# A nanobody against a Dabb family protein, substitution by substitution

The site on this Dabb family protein from Actinomycetaceae poses a mixed chemical problem. Its helices expose leucine, valine and proline alongside arginines, and the neighbouring strands add charged and polar groups. A binder has to cover the nonpolar surface without leaving buried polar groups short of partners.

Target sequence: MLRHVVMWKISADKLGSNAVREDVAERLSAELRALVGVVPGIIDLQAGPNCMNDEENWDFGLVVDFEDEEALRNYAVHPAHLEVVKQIRAVVSARVAVDFKF

Starting nanobody (VHH): QVQLQESGGGLVQAGGSLRLSCKASGITFSKLDTTWYRQAPGKERELVALISSQGGIRTVDSVKGRFTISRDNVQNTVYLEMNNLKPEDTAVYYCNAFDNNTMDDYWGQGTQVTVSS

Structure prediction before any mutation:
């Protein structure tokens, strides 16, 4: 199986004056969780905002399991995922990821 | 300096073919998501085809089976092979490259495709 791990950092500059970072992180995490049952090939998906009080922590993250690399490639270009990516791009300044087999 | 340069556009009769090229300098396509968009007069820009950094490919239904996106990592070039062209394919075609890690977004200047009936 293949595990895809992602973390994002929300950009203060991209947020509106009334936007709350934690609310945006939760909304995007919910959009990611909603991909289950819509995008084929997701074995398990967990997403959520940072919940620990550490300024060094990033703002929200994703762990998603796939059967193989092909399933990840199909997920990456699926229209539902692309719509979530569009929303993420609007408020995020950085992303890191690691993909590993287990 | 990052530059994306589209080429291969032009005037073609319906049923004809064109191959668009997007050549990058200052950045490497193999690490980027690359998308061809098009914009017809009076319409919003729309996605046509995408090749992800991981090699995933998506083509929208309206051009599926007619258009093919590909990447040549040696030439640092992304292509859009357009076959069986129709007048409704008339638009300015744009190459976009996106780095998912830095959120950097790069655009070419566009190349005109005109399909006459």
């Amino acid at each position: 199986m293949l595990r895809h791990v992602v973390m994002w950092k929300i950009s203060a500059d991209k947020l509106g004056s009334n936007a709350v970072r934690e609310d945006v992180a939760e909304r995007l995490s919910a959009e990611l969780r909603a991909l289950v049952g819509v995008v084929p090939g997701i074995i398990d998906l967990q997403a959520g905002p940072n919940c620990m009080n550490d300024e060094e922590n990033w703002d929200f993250g994703l762990v998603v399991d796939f059967e193989d690399e092909e399933a990840l490639r199909n997920y990456a270009v699926h229209p539902a995922h692309l719509e979530v990516v569009k929303q993420i791009r609007a408020v995020v300044s950085a992303r890191v990821a690691v993909d590993f087999k287990f | 300096q990052v530059q994306l340069q589209e080429s291969g556009g032009g005037l073609v009769q319906a049923g004809g073919s064109l191959r668009l090229s997007c050549k990058a300098s200052g950045i490497t396509f193999s690490k980027l998501d690359t998308t061809w968009y098009r914009q017809a007069p009076g319409k919003e820009r729309e996605l046509v085809a995408l090749i992800s950094s991981q090699g995933g490919i998506r083509t929208v239904d309206s051009v599926k089976g007619r258009f093919t996106i590909s990447r040549d990592n040696v030439q640092n070039t992304v292509y859009l092979e357009m076959n069986n062209l129709k007048p409704e394919d008339t638009a300015v075609y744009y190459c976009n490259a996106f780095d998912n890690n830095t959120m950097d977004d790069y655009w070419g200047q566009g190349t005109q495709v005109t399909v006459s009936s």

All structures and binding effects here are computed predictions, not measurements. Numbering runs sequentially along each chain rather than by an antibody scheme, and residues belong to the binder unless marked as the target's.

At the start, CDR2 lies against the helices around target L72, V77 and P79, while CDR3 engages the stretch from target R89 to R95. Each mutant is made from, and compared with, the best design so far, called the template.

## N101T + M103E

For this mutant, we'd expect much weaker binding than the template's. N101 hydrogen-bonds to target R95, including backbone to backbone, and M103 rests against target R89, V92, S93 and R95. The mutant cannot be placed reliably on the target, so neither substitution can be singled out.

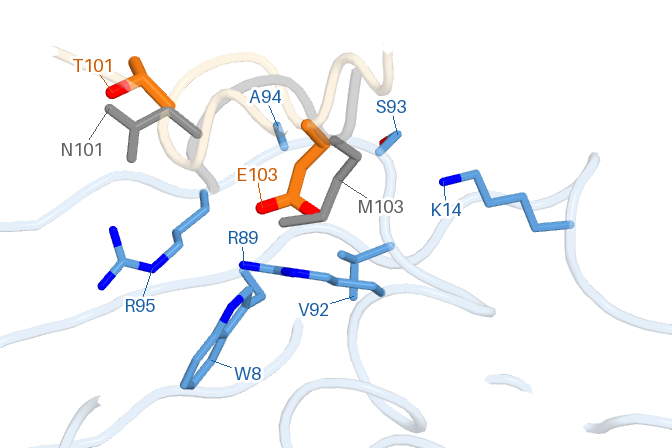
N101T + M103E near target W8, K14, R89, V92, S93, A94 and R95, with old side chains gray, new ones orange and target residues blue. Dashes in these pictures mark polar contacts in a single prediction; the text goes by what most predictions agree on, which may be fewer bonds.

## F98L

F98L is flagged for a predicted loss of affinity. Leucine touches target R89 as phenylalanine does, but N101 loses a hydrogen bond to target R95. A flat aromatic face probably suits the arginine better than a branched chain, and F98 stays.

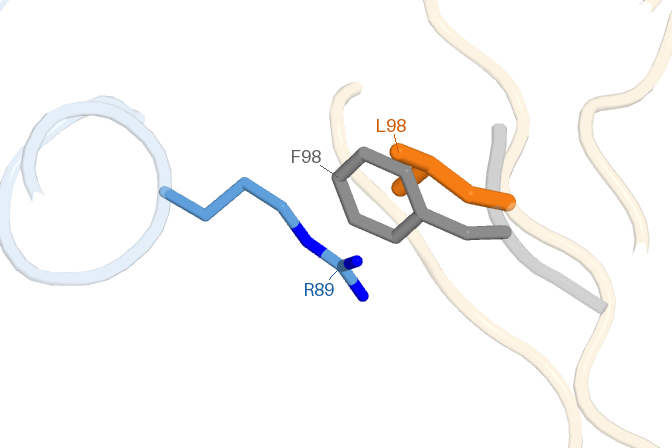
F98L beside target R89.

## Q54Y

With Q54Y, modelled binding rises sharply. This CDR2 glutamine touches target L72 and makes a backbone hydrogen bond with target R73. Tyrosine lies against target H4, L72, R73 and D99 and hydrogen-bonds to that aspartate, so it seems to supply both the broad surface and the polar tip this spot can use. Elsewhere, target R89 gains a salt bridge from D33 and a hydrogen bond from N100. This mutant becomes the template.

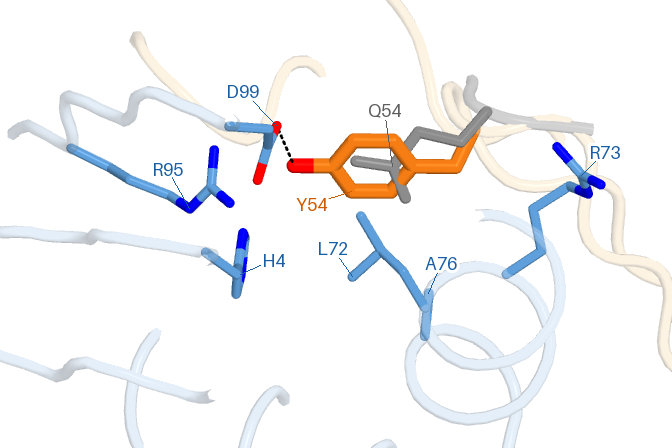
Q54Y among target H4, L72, R73, A76, R95 and D99.

## R58Y + M103Q

Versus the template, R58Y + M103Q is predicted to bind better. In CDR2, Y58 keeps the arginine's contacts with target V77 and P79 and adds target L82, plausibly a better match for this nonpolar patch. In CDR3, Q103 keeps target V92 and S93 but gives up the methionine's contacts with target R89 and A94. Their contributions cannot be separated, and both are carried forward.

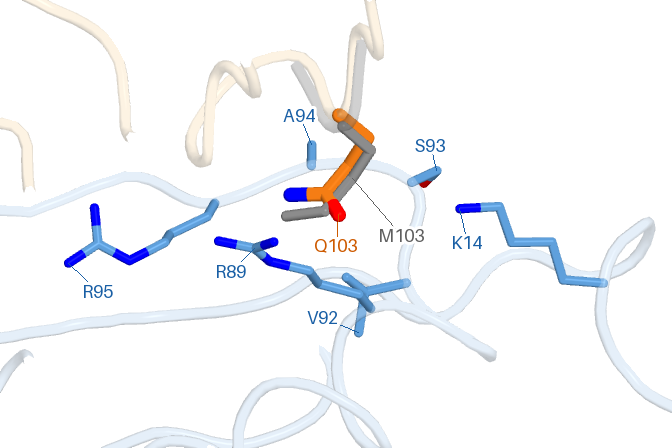
M103Q near target K14, R89, V92, S93, A94 and R95.

## L50G + Y58F

The computed verdict on L50G + Y58F is greatly reduced binding. Glycine removes L50's contact with target V77, while F58 retains that valine but loses target P79 and L82. Both changes uncover the nonpolar helical patch, which probably accounts for the loss.

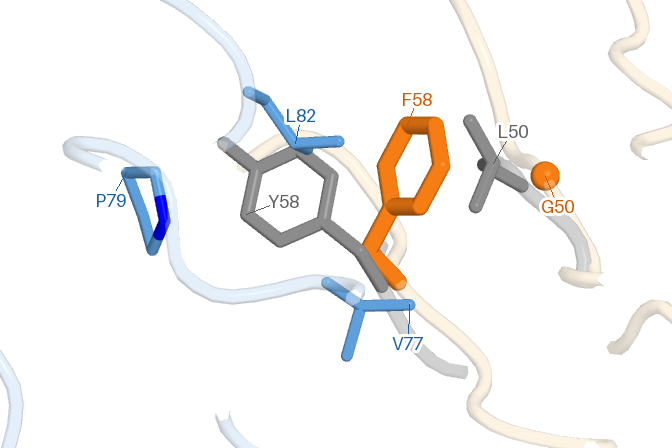
L50G + Y58F with target V77, P79 and L82.

## L50F + F98I

For L50F + F98I, we'd expect binding far weaker than the template's. F50 keeps target V77 and adds target L82, and I98 still meets target R89, so the contacts alone don't explain the drop. Losing the ring at 98 may contribute, as F98L suggests.

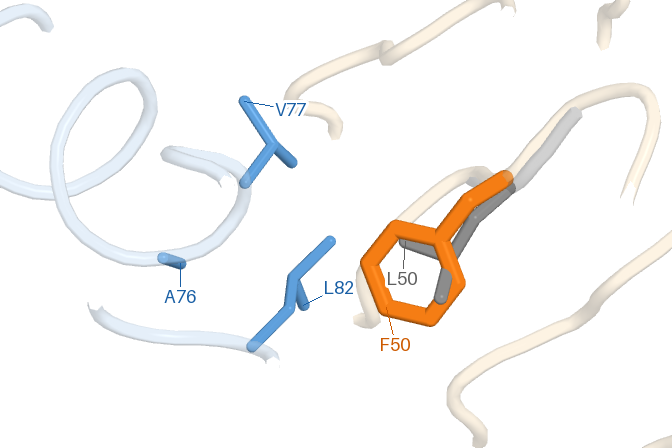
L50F beside target A76, V77 and L82.

## Y54I + G56E

This pair is flagged for a large predicted loss of affinity. Isoleucine removes the ring that lies on target L72, R73 and D99, along with its hydroxyl. Glutamate adds bulk and charge where G56 just grazes target R73 and V77. Either could be disruptive, but no dependable bound structure emerges to tell us.

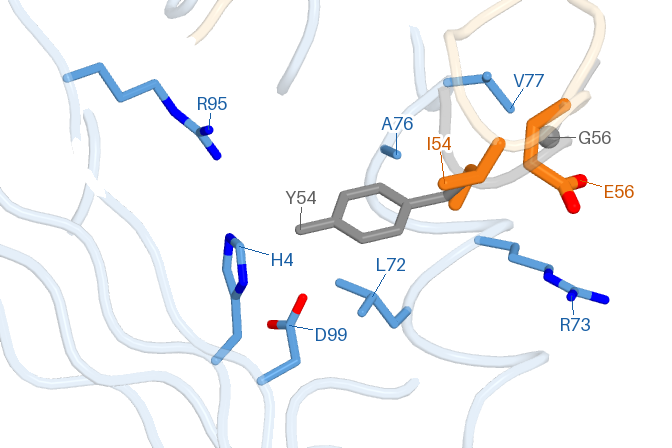
Y54I + G56E near target H4, L72, R73, A76, V77, R95 and D99.

## S53D + D99N

With S53D + D99N, modelled binding rises. Neither binder position, 53 in CDR2 or 99 in CDR3, holds a steady contact with the target before or after, so the contacts offer no explanation. An indirect effect on loop shape or charge distribution is possible. Both substitutions join the template.

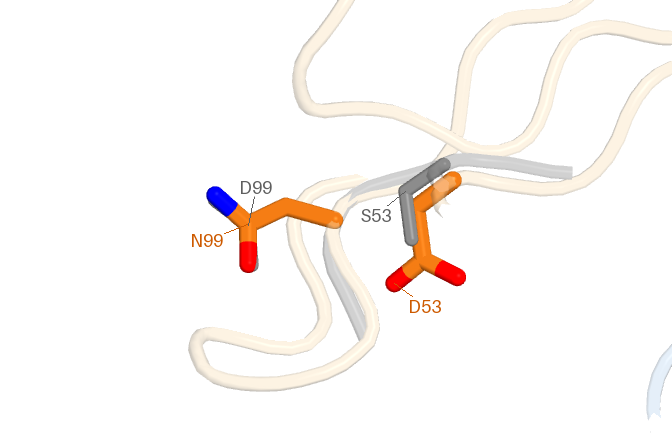
The binder's S53D + D99N, with no target residue close enough to draw.

## N101Y

Against the template, N101Y is predicted to bind worse. The backbone pairing with target R95 survives, but the asparagine's additional hydrogen bond and packing against that residue disappear. A compact amide apparently fits here better than a large ring.

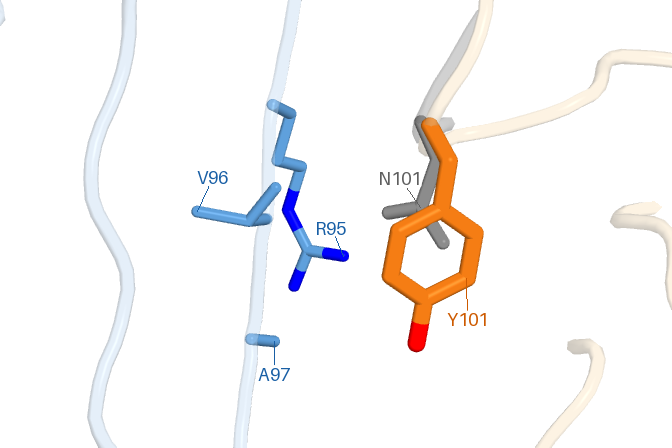
N101Y alongside target R95, V96 and A97.

## D33W + Y58I

The computed verdict on D33W + Y58I is much poorer binding. In CDR1, W33 trades the salt bridge to target R89 for contact with target L82, and N100 loses its hydrogen bond to the same arginine. I58 keeps target L82 but leaves target V77 and P79. The polar and nonpolar losses may both matter.

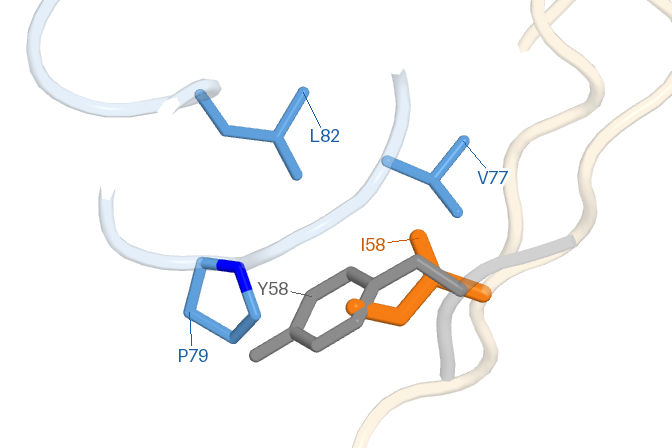
Y58I with target V77, P79 and L82.

## G55Q

For G55Q, we'd expect binding about on par with the template's. Glycine and glutamine both only brush target R73, suggesting spare room at this CDR2 position. Y54 loses its contact with that arginine at no evident cost. The template keeps G55.

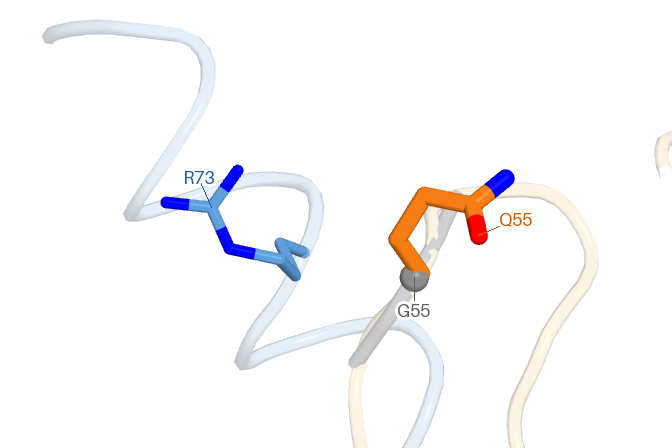
G55Q near target R73.

## S52K + F98M

The prediction flags S52K + F98M for a steep fall in affinity. S52 in CDR2 skims target A76 and V77, where a long, charged lysine may fit poorly, and methionine replaces the ring against target R89. The mutant's placement is too uncertain to show new contacts or divide the blame.

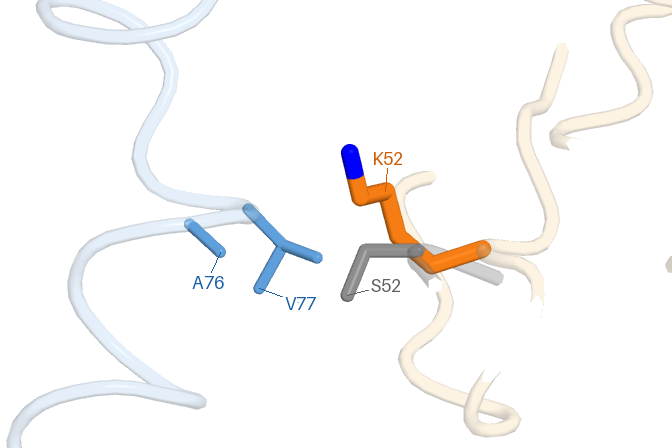
S52K near target A76 and V77.

## L50E + N100D

With L50E + N100D, modelled binding drops. D100 turns the hydrogen bond with target R89 into a salt bridge and stays against target R95. E50, however, loses the leucine's contact with target V77 and only grazes target L82. A carboxylate beside this nonpolar patch is a plausible cost, though D100 may also contribute.

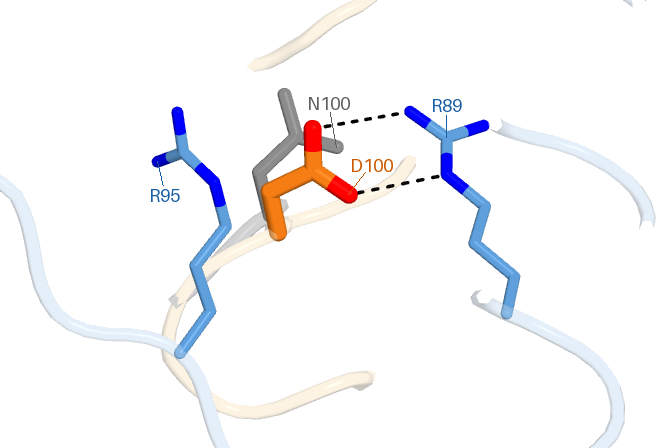
N100D with target R89 and R95.

## Y54A + G55V

Compared with the template, Y54A + G55V is predicted to bind far worse. In this template Y54 hydrogen-bonds to target H4 as well as target D99, whereas alanine retains only a glancing contact with target R73. V55 picks up target A76 and V77, and Q103 reaches target A94, but Y58 leaves target P79, and D33 and N100 lose their bonds to target R89. Given the effect of Q54Y, the missing tyrosine is a likely contributor.

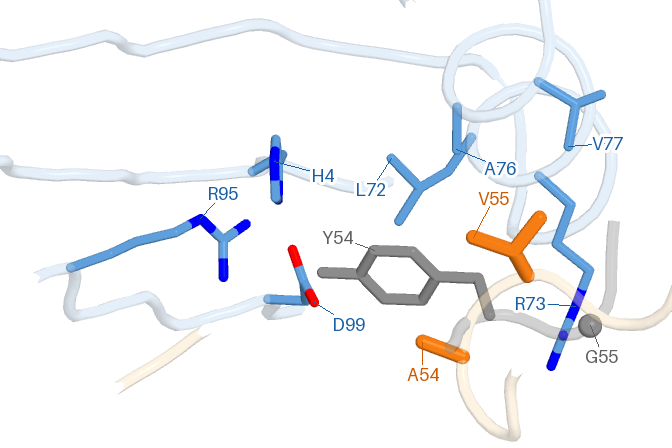
Y54A + G55V among target H4, L72, R73, A76, V77, R95 and D99.

## G56P + I57L

The computed verdict on G56P + I57L is reduced binding. Proline sits more firmly than glycine against target R73 and V77, while residue 57 still only brushes that valine. Y54 loses target R73, and target R89 exchanges its bonds with D33 and N100 for a salt bridge with D105. A reshaped CDR2 may be shifting the wider interface.

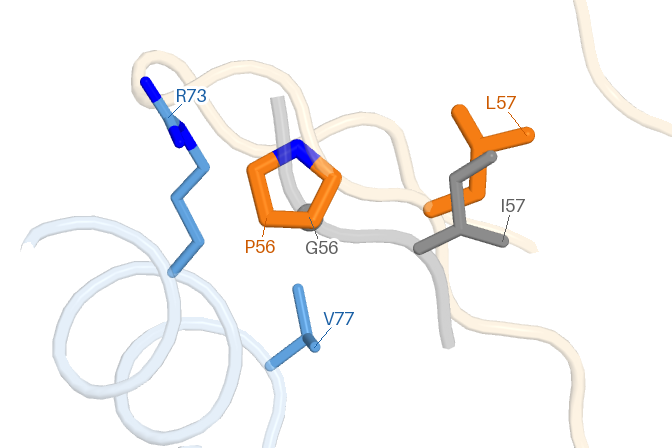
G56P + I57L beside target R73 and V77.

## Y54F + N100D

For Y54F + N100D, we'd expect weaker binding than the template's. F54 touches target L72 and A76 and makes a backbone hydrogen bond with target R73, but loses the hydrogen bonds to target H4 and D99. D100 again forms a salt bridge with target R89. The missing hydroxyl is a reasonable suspect, although N100D is never tested alone.

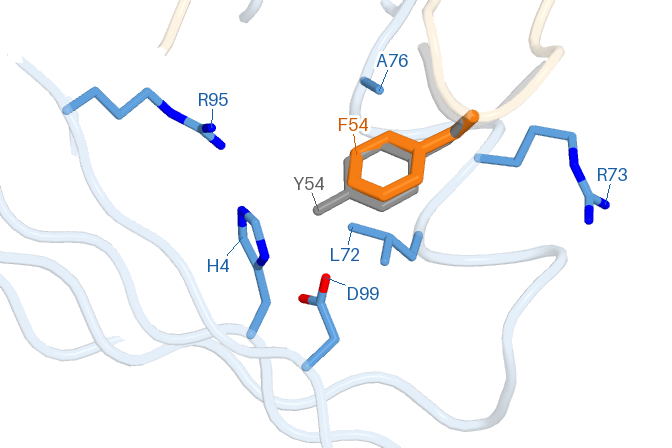
Y54F among target H4, L72, R73, A76, R95 and D99.

## F98L on the current template

Here F98L is again flagged for a predicted affinity loss. Leucine still meets target R89, but that arginine loses its salt bridge with D33 and hydrogen bond with N100. In both backgrounds, the ring seems to support nearby polar contacts.

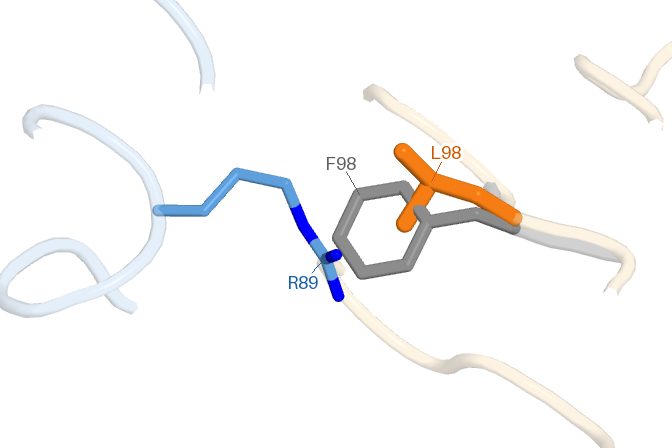
F98L next to target R89.

## G56L

With G56L, modelled binding drops sharply. Glycine makes only light contact with target R73 and V77, and the leucine mutant finds no reliable binding arrangement. The loop probably needs glycine's small size or backbone freedom, which would also fit the mutants carrying G56E and G56P.

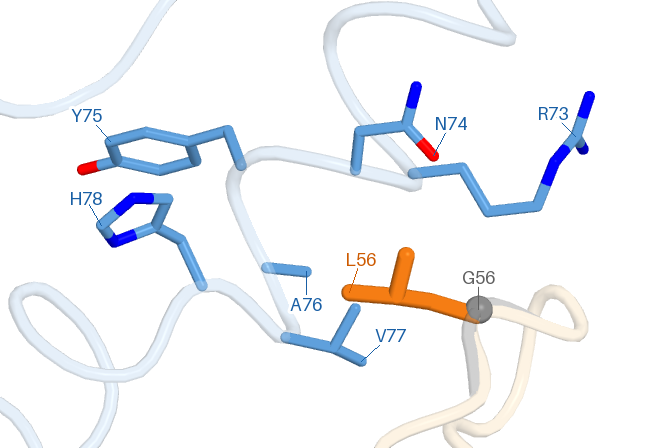
G56L laid onto the template's pose, with target R73, N74, Y75, A76, V77 and H78.

## The final design and what the target wants

The best design overall is S53D + Q54Y + R58Y + D99N + M103Q. It is predicted to bind far better than the starting nanobody, with a confidently modelled interface.

Final sequence: QVQLQESGGGLVQAGGSLRLSCKASGITFSKLDTTWYRQAPGKERELVALISDYGGIYTVDSVKGRFTISRDNVQNTVYLEMNNLKPEDTAVYYCNAFNNNTQDDYWGQGTQVTVSS

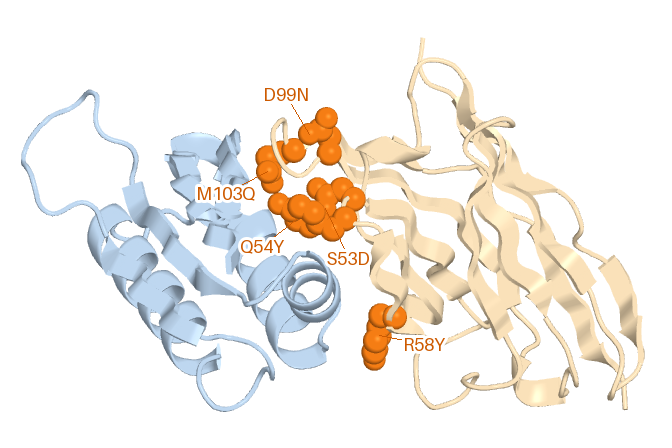
The whole final complex, with the target pale blue, the binder pale orange and side chains that differ from the start as orange spheres.

The predictions most clearly favor tyrosine at 54, lying against target L72 and R73 and hydrogen-bonding to target H4 and D99. They also favor covering target V77, P79 and L82 with L50 and Y58, though that evidence comes from paired substitutions.

Around target R89, the preferred arrangement is an acid at 33, an aromatic ring at 98 and an amide at 100. A small amide at 101 suits target R95, and glutamine at 103 is accommodated against target V92 and S93. The binder's D53 and N99 are favored as a pair, without steady contacts of their own.

The predictions argue against replacing G56, removing the rings at 54 or 98, putting a bulky ring at 101, or uncovering the nonpolar patch. An added contact or salt bridge is no guarantee of better predicted binding when existing interactions are lost with it.